The target is a DNA ligase from the bacterium Tetragococcus muriaticus, and the chain shown may be only one of its domains. Ligases of this kind seal breaks in the DNA backbone. The binder is a nanobody, a single antibody domain that meets its target mainly through three loops, CDR1, CDR2 and CDR3. Both chains are numbered sequentially as shown, not by an antibody scheme.

Target sequence: MAEVDSVFKDQTVVLTGKLNHYTRADAKNRIENLGGKVTESVSQSTDIVVAGEDAGSKLTKAQDLNITVWNEDQMVEAFEDSST

Starting binder sequence: QVQLQESGGGLVQTGGSLRLSCKASGRTLLINSVAWSRQAPGKQREFVASINVAFGFTYYSGSVKGRFTVSRDNAKETVYLQMNDLKPEDSAVYYCAADVPGRRRRRGGGYDYWGRGTQVTVSS

Modelled complex:
Amino acid sequence: MAEVDSVFKDQTVVLTGKLNHYTRADAKNRIENLGGKVTESVSQSTDIVVAGEDAGSKLTKAQDLNITVWNEDQMVEAFEDSST
Amino acid sequence: QVQLQESGGGLVQTGGSLRLSCKASGRTLLINSVAWSRQAPGKQREFVASINVAFGFTYYSGSVKGRFTVSRDNAKETVYLQMNDLKPEDSAVYYCAADVPGRRRRRGGGYDYWGRGTQVTVSS
């Protein structure tokens, strides 16, 4: 099997808010295929929060814990960067 | 992979204003946040202000809150620090720094990329 080499490798990701280019299910599948883990709750173990439109308390919690926060375009760029 | 270049430093009188710029280049799309730090002679480097590039969240040290404003222009890939009501104590070399995901797994918790700094001198 090809080795996964991506920014998501061994990263815990939370998705929040409404995404425009991906459904949450498709984003989750892609992150998991790139070696990441998608969880529902933001904690100190969360590496990246991807926030779409109308993100709520998960975005606030990520801000309070100083966790990396990306918008959807940044997630998509990371998908494309990882596919080569 | 990311290069940062500060500009806008100089000599200014007490009570004056100055605006610093931090231009990012290279693989900038994945930057999480940009921060300003400063170091005066004989002192340790100290945090000044930061901004999240995607959502605009800002953070300020107590010593500059109310006087300094950090802002961003993502189209220009530039972060600004507006410094008002300057005091001699604000004299320092000001650095910008950037944080990129995936590299945060390393111990230290700091910023991954740093600029060379720009001197700000506030005269009495």

The target's site combines a strand, T68, V69 and W70, with helical residues L59, Q63, Q74, E77 and A78. W70, V69, L59 and A51 offer nonpolar surface; Q63, Q74 and N71 are polar, and E77 is acidic. On the binder, CDR1 lies along Q74, E77 and W70, CDR2 covers L59, Q63 and V69, and CDR3 reaches T68 and W70 through P101.

Everything here, structures and outcomes alike, comes from computer models, and no experiment has yet checked any of it. Each candidate is compared with the current lead, which at first is the starting binder.

## Trial 1: L30, I31 and P101

What happens if L30I and I31G reshape CDR1 while P101V changes CDR3? L30 packs on W70, E77 and A78 and makes a backbone hydrogen bond to W70; I31 makes one to Q74; P101 packs on T68 and W70.

Prediction: The candidate is predicted to bind more weakly, so the current lead stays. The pose shifts: I30 now bonds through its backbone to Q74, not W70, and L29 loses its own bond to Q74. V101 gains contacts with Q74, E77 and A78, but loses T68. The disturbed CDR1 is a likely cause, though the three substitutions are not separated.

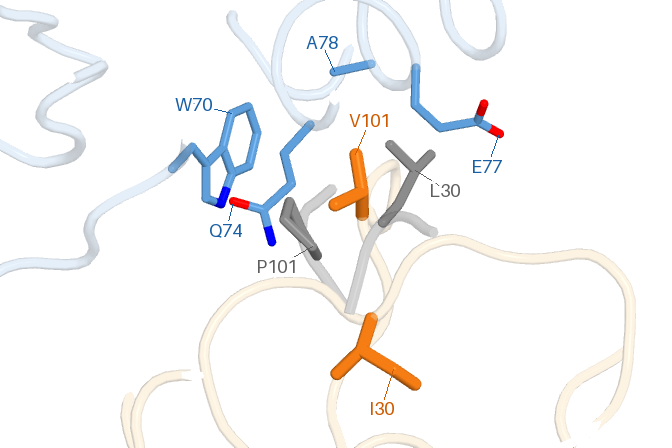
Close-up of P101V and L30I near target residues W70, Q74, E77 and A78, with the old side chains gray, the new ones orange and the target blue. Here and below, any dashes link polar atoms that lie close in one sampled model; the discussion ignores those that don't recur across predictions.

## Trial 2: F57 and R105

Can CDR2 do without an aromatic ring? F57G removes a side chain that packs on L59 and Q63, while R105G changes a CDR3 residue with no steady target contact.

Prediction: Binding is predicted to diminish sharply, and the current lead stays. The model cannot place this candidate reliably, so there are no new contacts to read. Losing the ring probably matters, since glycine has no side chain to replace it, but R105G came along too.

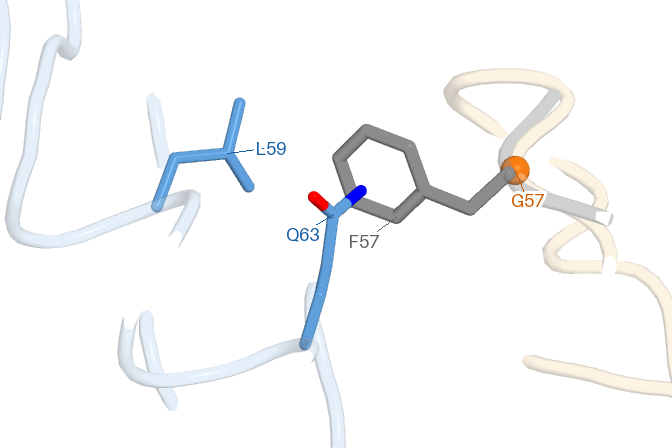
Close-up of F57G, with target residues L59 and Q63 drawn.

## Trial 3: L29 and V34

Would a positive charge suit the edge of CDR1? L29R replaces a side chain that packs on E77, beside a backbone hydrogen bond to Q74. V34I alters a residue that does not steadily touch the target.

Prediction: Predicted binding is improved, and this candidate becomes the current lead. R29 keeps both earlier contacts and adds a salt bridge with E77. Opposite charges offer a plausible reason, while I34 still makes no steady contact.

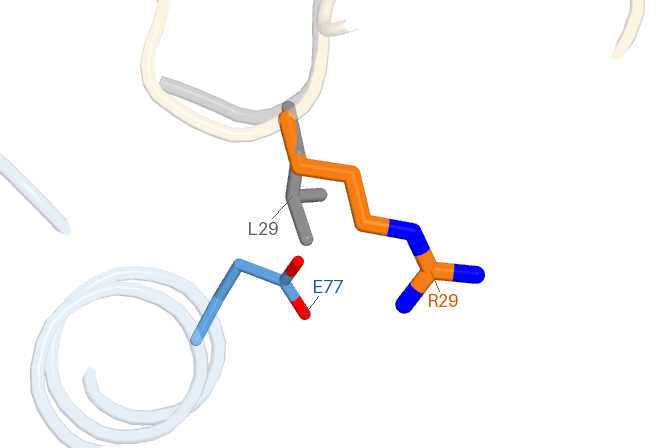
Close-up of L29R, with target residue E77 drawn.

## Trial 4: I31 and R105

How much does a small trim matter where the side chain is not the contact? I31V shortens a CDR1 residue that holds Q74 through its backbone; R105K keeps the positive charge at a CDR3 position away from the target.

Prediction: Predicted binding is essentially unchanged, and the current lead stays. V31 keeps the backbone bond to Q74, and K105 still has no steady contact. Both swaps are conservative, which probably explains the result.

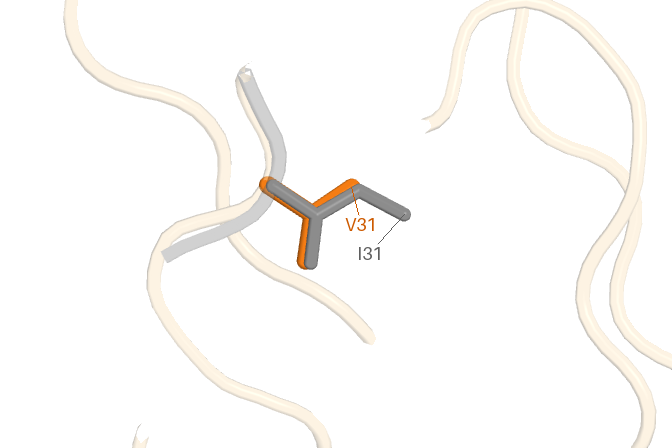
Close-up of I31V, where no target residue is close enough to be drawn.

## Trial 5: L30, V53 and G102

Can isoleucine stand in for leucine at the center of CDR1? L30I changes a residue that packs on W70, Q74, E77 and A78 and bonds to W70 through its backbone. V53T in CDR2 starts without steady contact, and G102A in CDR3 starts with only faint touches on S6, V7 and Q11.

Prediction: The candidate is predicted to bind far more weakly, and the current lead stays. T53 gains a hydrogen bond to Q74, and R27 a salt bridge with E77. But I30 keeps only a faint touch on E77, R29 loses its backbone bond to Q74, and N32 loses its bond to the backbone of V69. Those losses plausibly outweigh the gains; which substitution starts them is unclear.

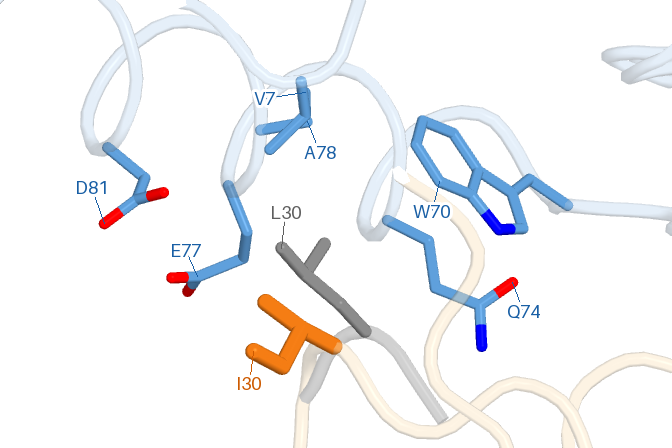
Close-up of L30I, with target residues V7, W70, Q74, E77, A78 and D81 drawn.

## Trial 6: F55 and Y59

Is a ring needed at F55, and could Y59 reach farther? F55M replaces a CDR2 side chain packed on A51, L59, V69, W70 and N71. Y59R replaces one that hydrogen-bonds to the backbone of Q63.

Prediction: This candidate is predicted to bind more tightly and becomes the current lead. M55 touches less, keeping A51 and V69, while A54 gains W70. R59 keeps the Q63 bond and adds packing and a hydrogen bond at N66. Arginine's long, polar side chain is a likely contributor, but the pair was tried together.

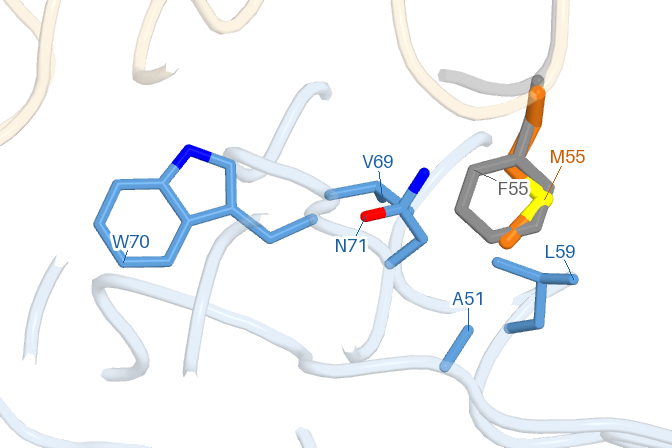
Close-up of F55M, with target residues A51, L59, V69, W70 and N71 drawn.

## Trial 7: R29, F57 and G102

Is it wise to give up a salt bridge for a ring? R29F removes the charge paired with E77, at a residue that also bonds to Q74 through its backbone. F57Y adds a hydroxyl to a CDR2 ring on L59 and Q63, and G102A adds a methyl in CDR3, where contact with V7 and Q11 is faint.

Prediction: Binding is predicted to be boosted strongly, and this candidate becomes the current lead. F29 keeps the Q74 bond and packs on E77, A78 and D81. The pose shifts: L30 moves from Q74, E77 and A78 to V7, M55 gains L59, and A102 makes a backbone bond to Q11. Y57 keeps Q63 but not L59. The broader nonpolar contact of F29 may repay the lost charge pair, though no single substitution can claim the gain.

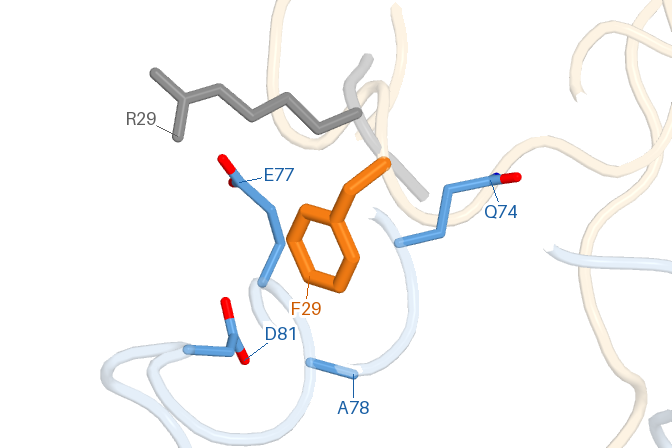
Close-up of R29F, with target residues Q74, E77, A78 and D81 drawn.

## Trial 8: F29 and R107

What if both ends of the interface are trimmed? F29S shrinks the CDR1 ring on E77, A78 and D81, and R107P removes a CDR3 side chain in a salt bridge with D47.

Prediction: Predicted binding is reduced, and the current lead stays. S29 keeps the backbone bond to Q74 and touches E77, but loses A78 and D81. P107 has no steady contact, and L30 swings from V7 back to Q74, E77 and A78. Proline carries no charge to pair with D47, and serine is small and polar; either could contribute.

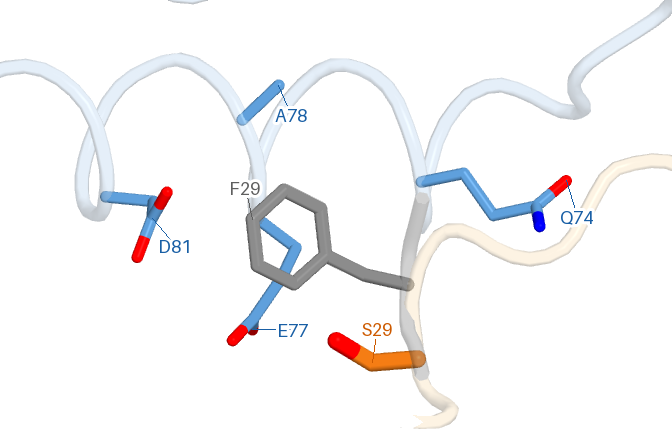
Close-up of F29S, with target residues Q74, E77, A78 and D81 drawn.

## Trial 9: V53 and P101

Would a larger side chain at P101 grip better? P101F enlarges a CDR3 residue packed on I48, T68 and W70, while V53A trims a CDR2 residue that only grazes Q74.

Prediction: The candidate is predicted to bind much more weakly, leaving the current lead in place. F101 keeps its old neighbors and adds Q11, and F29 gains V7 and W70. Yet the pose shifts, L30 loses V7 and its backbone bond to W70, and N32 no longer packs on T68. The bulk of phenylalanine may force that shift, so added local contact need not help overall.

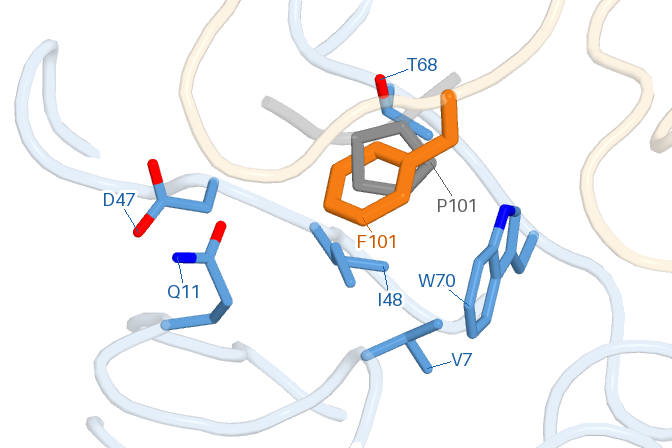
Close-up of P101F, with target residues V7, Q11, D47, I48, T68 and W70 drawn.

## Trial 10: N52, V53 and R103

Can an acid replace the amide at N52? N52D alters a CDR2 side chain that hydrogen-bonds to the backbone of V69. V53L enlarges a neighbor that grazes Q74, and R103K keeps the charge of a CDR3 residue lightly touching Q11.

Prediction: Predicted binding is greatly reduced, and the current lead stays. No reliable placement emerges, so the contacts cannot explain why. The new negative charge at D52 is one suspect among three substitutions.

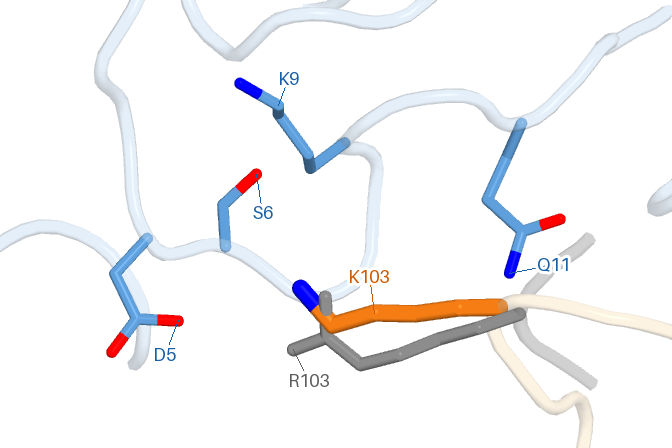
Close-up of R103K, with target residues D5, S6, K9 and Q11 drawn.

## Trial 11: Y57, P101 and R104

What do a lost ring and an added charge do together? Y57L changes the CDR2 side chain on Q63, P101R the CDR3 side chain on I48, T68 and W70, and R104N a CDR3 residue without steady contact.

Prediction: Binding is predicted to diminish severely, and the current lead stays. L57 and R101 keep only faint touches, on Q63 and T68. The pose shifts, L30 and N52 lose their bonds to W70 and V69, and M55 leaves A51. New contacts from A54 to V69, V100 to T68 and A102 to N66 do not compensate. Charged arginine is probably a poor substitute for proline on this largely nonpolar patch.

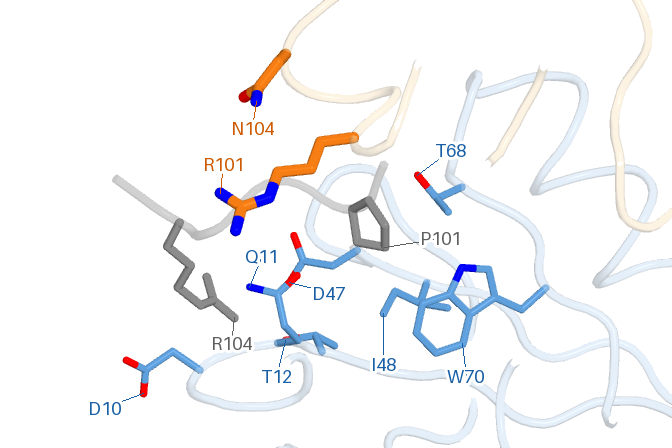
Close-up of P101R and R104N, with target residues D10, Q11, T12, D47, I48, T68 and W70 drawn.

## Trial 12: R27 and Y57

Does it matter which positive residue faces D81, or whether the ring at Y57 has a hydroxyl? R27K changes a CDR1 residue in a salt bridge with D81; Y57F changes the CDR2 ring on Q63.

Prediction: Predicted binding stays about the same, and so does the current lead. K27 keeps the salt bridge and F57 still packs on Q63. P101 gains V7, while R59 loses its bond to N66. Preserved charge and aromaticity likely account for the small effect.

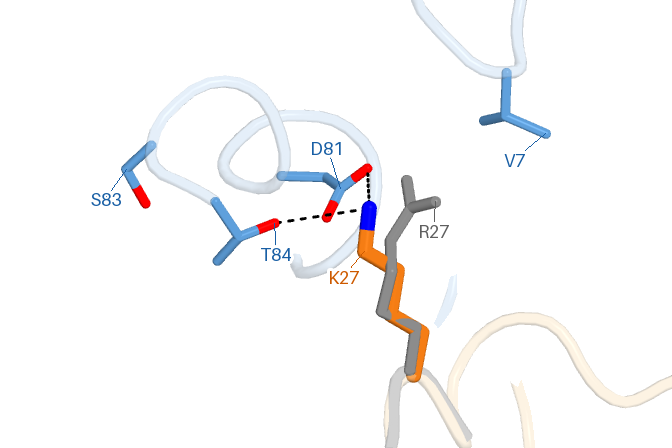
Close-up of R27K, with target residues V7, D81, S83 and T84 drawn.

## Trial 13: V100 and R104

Can CDR3 gain from two more rings? V100Y replaces a residue that grazes T68, and R104Y one with no steady contact.

Prediction: The candidate is predicted to bind more weakly, and the current lead stays. Y104 does pack on V7, as does F29, and R103 gains Q11. However, L30 loses V7, M55 loses N71, and A102 loses its backbone bond to Q11. The added bulk may disturb contacts already in place.

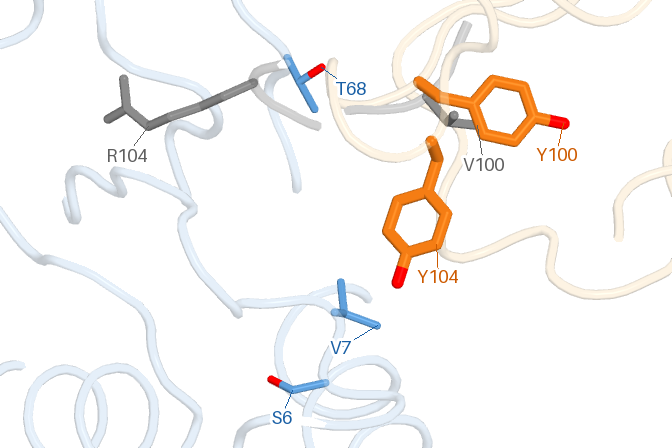
Close-up of R104Y and V100Y, with target residues S6, V7 and T68 drawn and the old binder laid onto the new pose.

## Trial 14: F29 and Y57

What if two rings go at once? F29P replaces the CDR1 side chain on E77, A78 and D81, which also bonds to Q74 through its backbone, and Y57G removes the CDR2 ring on Q63.

Prediction: Predicted binding falls steeply, and the current lead stays. The model finds no trustworthy placement. Losing both aromatic side chains is a reasonable explanation, but their shares cannot be divided.

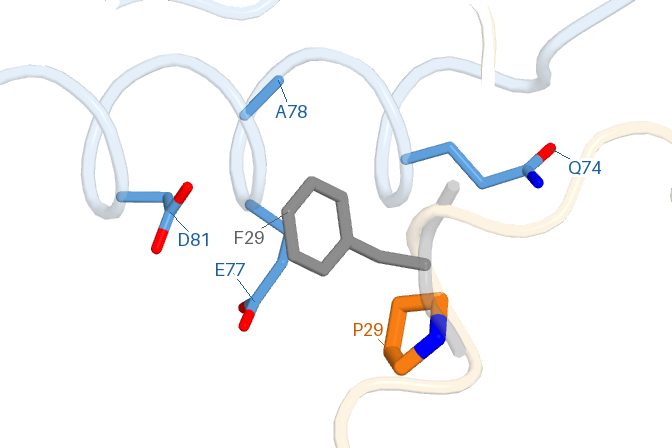
Close-up of F29P, with target residues Q74, E77, A78 and D81 drawn.

## Trial 15: F29 and P101

Could a smaller nonpolar residue serve at F29 if P101 grows? F29V trims the CDR1 contact with E77, A78 and D81; P101F enlarges the CDR3 contact with I48, T68 and W70.

Prediction: Binding is predicted to weaken greatly, and the current lead stays. V29 keeps Q74 and E77 but loses A78 and D81, and F101 keeps only I48. The pose shifts, L30 gains A78, R59 loses its bond to N66, and A102 its bond to Q11. Valine's smaller surface and phenylalanine's bulk may both contribute.

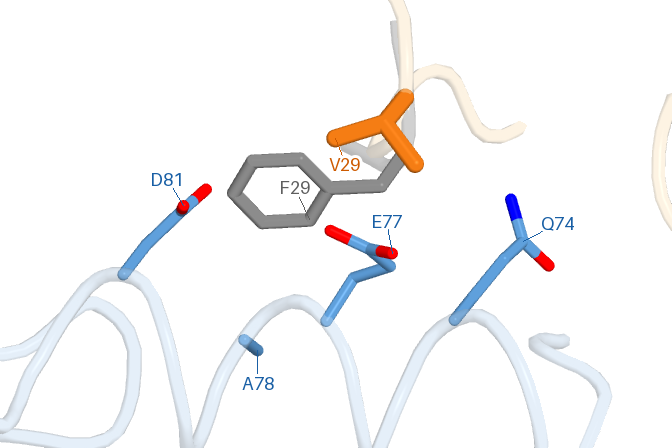
Close-up of F29V, with target residues Q74, E77, A78 and D81 drawn.

## Trial 16: F29 and I31

And if F29V is paired with a gentler change? I31V shortens the CDR1 neighbor that bonds to Q74 through its backbone, while F29 again starts on E77, A78 and D81.

Prediction: Predicted binding is reduced, and the current lead stays. Both residues keep their backbone bonds to Q74, but V29 again loses A78 and D81. L30 gains E77 and A78 but leaves V7; Y57 gains V69, M55 loses N71, and A102 loses Q11. Because I31V was nearly neutral in an earlier pairing, the smaller side chain at F29 is the likelier cause.

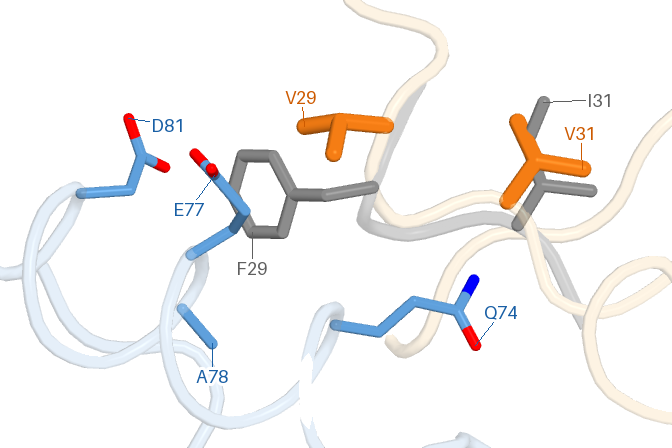
Close-up of F29V and I31V, with target residues Q74, E77, A78 and D81 drawn.

## Trial 17: I31 and A102

Can A102 carry a negative charge? A102D alters a CDR3 residue that bonds to Q11 through its backbone, and I31M changes the CDR1 residue bonded likewise to Q74.

Prediction: This candidate is predicted to bind more weakly, and the current lead stays. M31 keeps its bond, but D102 only grazes Q11. M55 also loses N71, and R59 its bond to N66. Aspartate's added size and charge may suit this spot poorly, though I31M could share the blame.

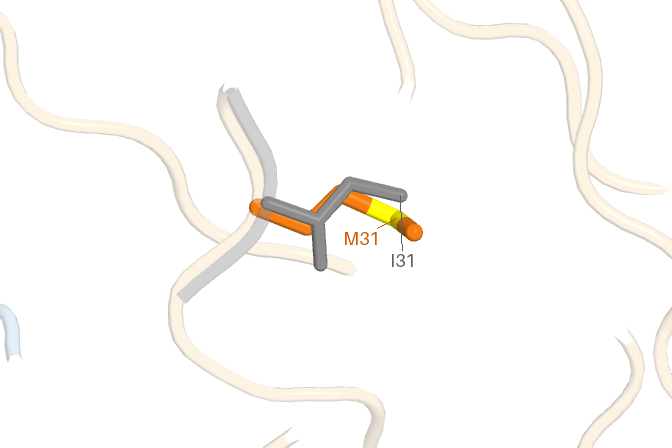
Close-up of I31M, where no target residue is close enough to be drawn.

## Trial 18: R27 and V53

What follows when the charge facing D81 is reversed? R27D replaces the CDR1 partner in that salt bridge, and V53P stiffens a CDR2 position that grazes Q74.

Prediction: Predicted binding is sharply reduced, and the current lead stays. No dependable placement results. Two negative charges near each other would be expected to repel, but V53P may also contribute.

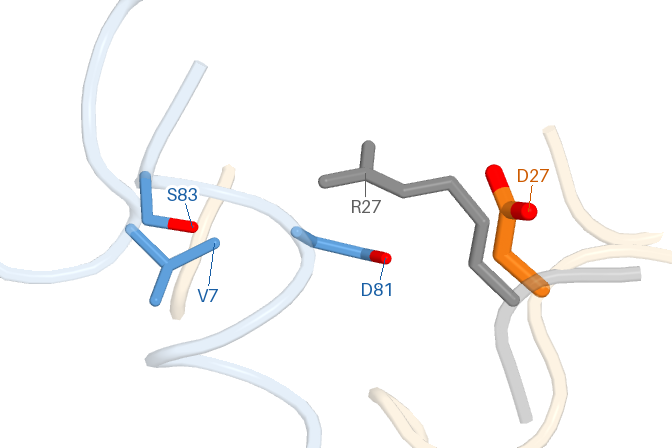
Close-up of R27D, with target residues V7, D81 and S83 drawn.

## What this target wants

The best design overall is the candidate from Trial 7, predicted to bind far more tightly than the starting binder. It carries L29F, V34I, F55M, F57Y, Y59R and G102A.

Final binder sequence: QVQLQESGGGLVQTGGSLRLSCKASGRTFLINSIAWSRQAPGKQREFVASINVAMGYTRYSGSVKGRFTVSRDNAKETVYLQMNDLKPEDSAVYYCAADVPARRRRRGGGYDYWGRGTQVTVSS

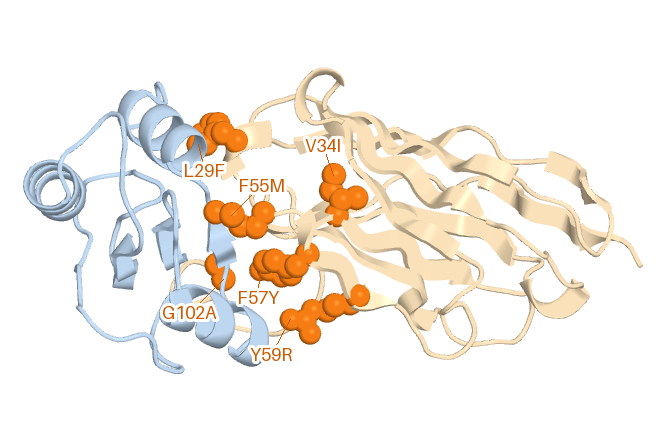
The whole final complex, with the target pale blue, the binder pale orange, and the side chains that differ from the start shown as orange spheres.

In CDR1, the predictions favor a large aromatic residue at F29, over E77, A78 and D81; arginine there also beat leucine, but serine, valine and proline all appeared in weaker candidates. L30 is best left as leucine, since both candidates with isoleucine fared worse. A positive charge at R27 suits D81, and lysine appears to serve as well as arginine. I31 tolerates valine, probably because its contact with Q74 runs through the backbone.

In CDR2, the predictions favor a ring at position 57, tyrosine or phenylalanine, against Q63; glycine and leucine appeared only in much weaker candidates. M55 on nonpolar A51 and L59, and R59 reaching Q63 and N66, belong to the improved design, though their separate shares are unknown. N52 holds the backbone of V69 and is safest kept.

In CDR3, compact, nonpolar P101 suits I48, T68 and W70: valine, phenylalanine and arginine all came with weaker predicted binding. Small A102 sits well by Q11, and R107 offers a charge to D47. The predictions advise against acids near D81, and against extra bulk in CDR3 that gains a contact while disturbing others. Most substitutions came in groups, so these remain leads to test one at a time.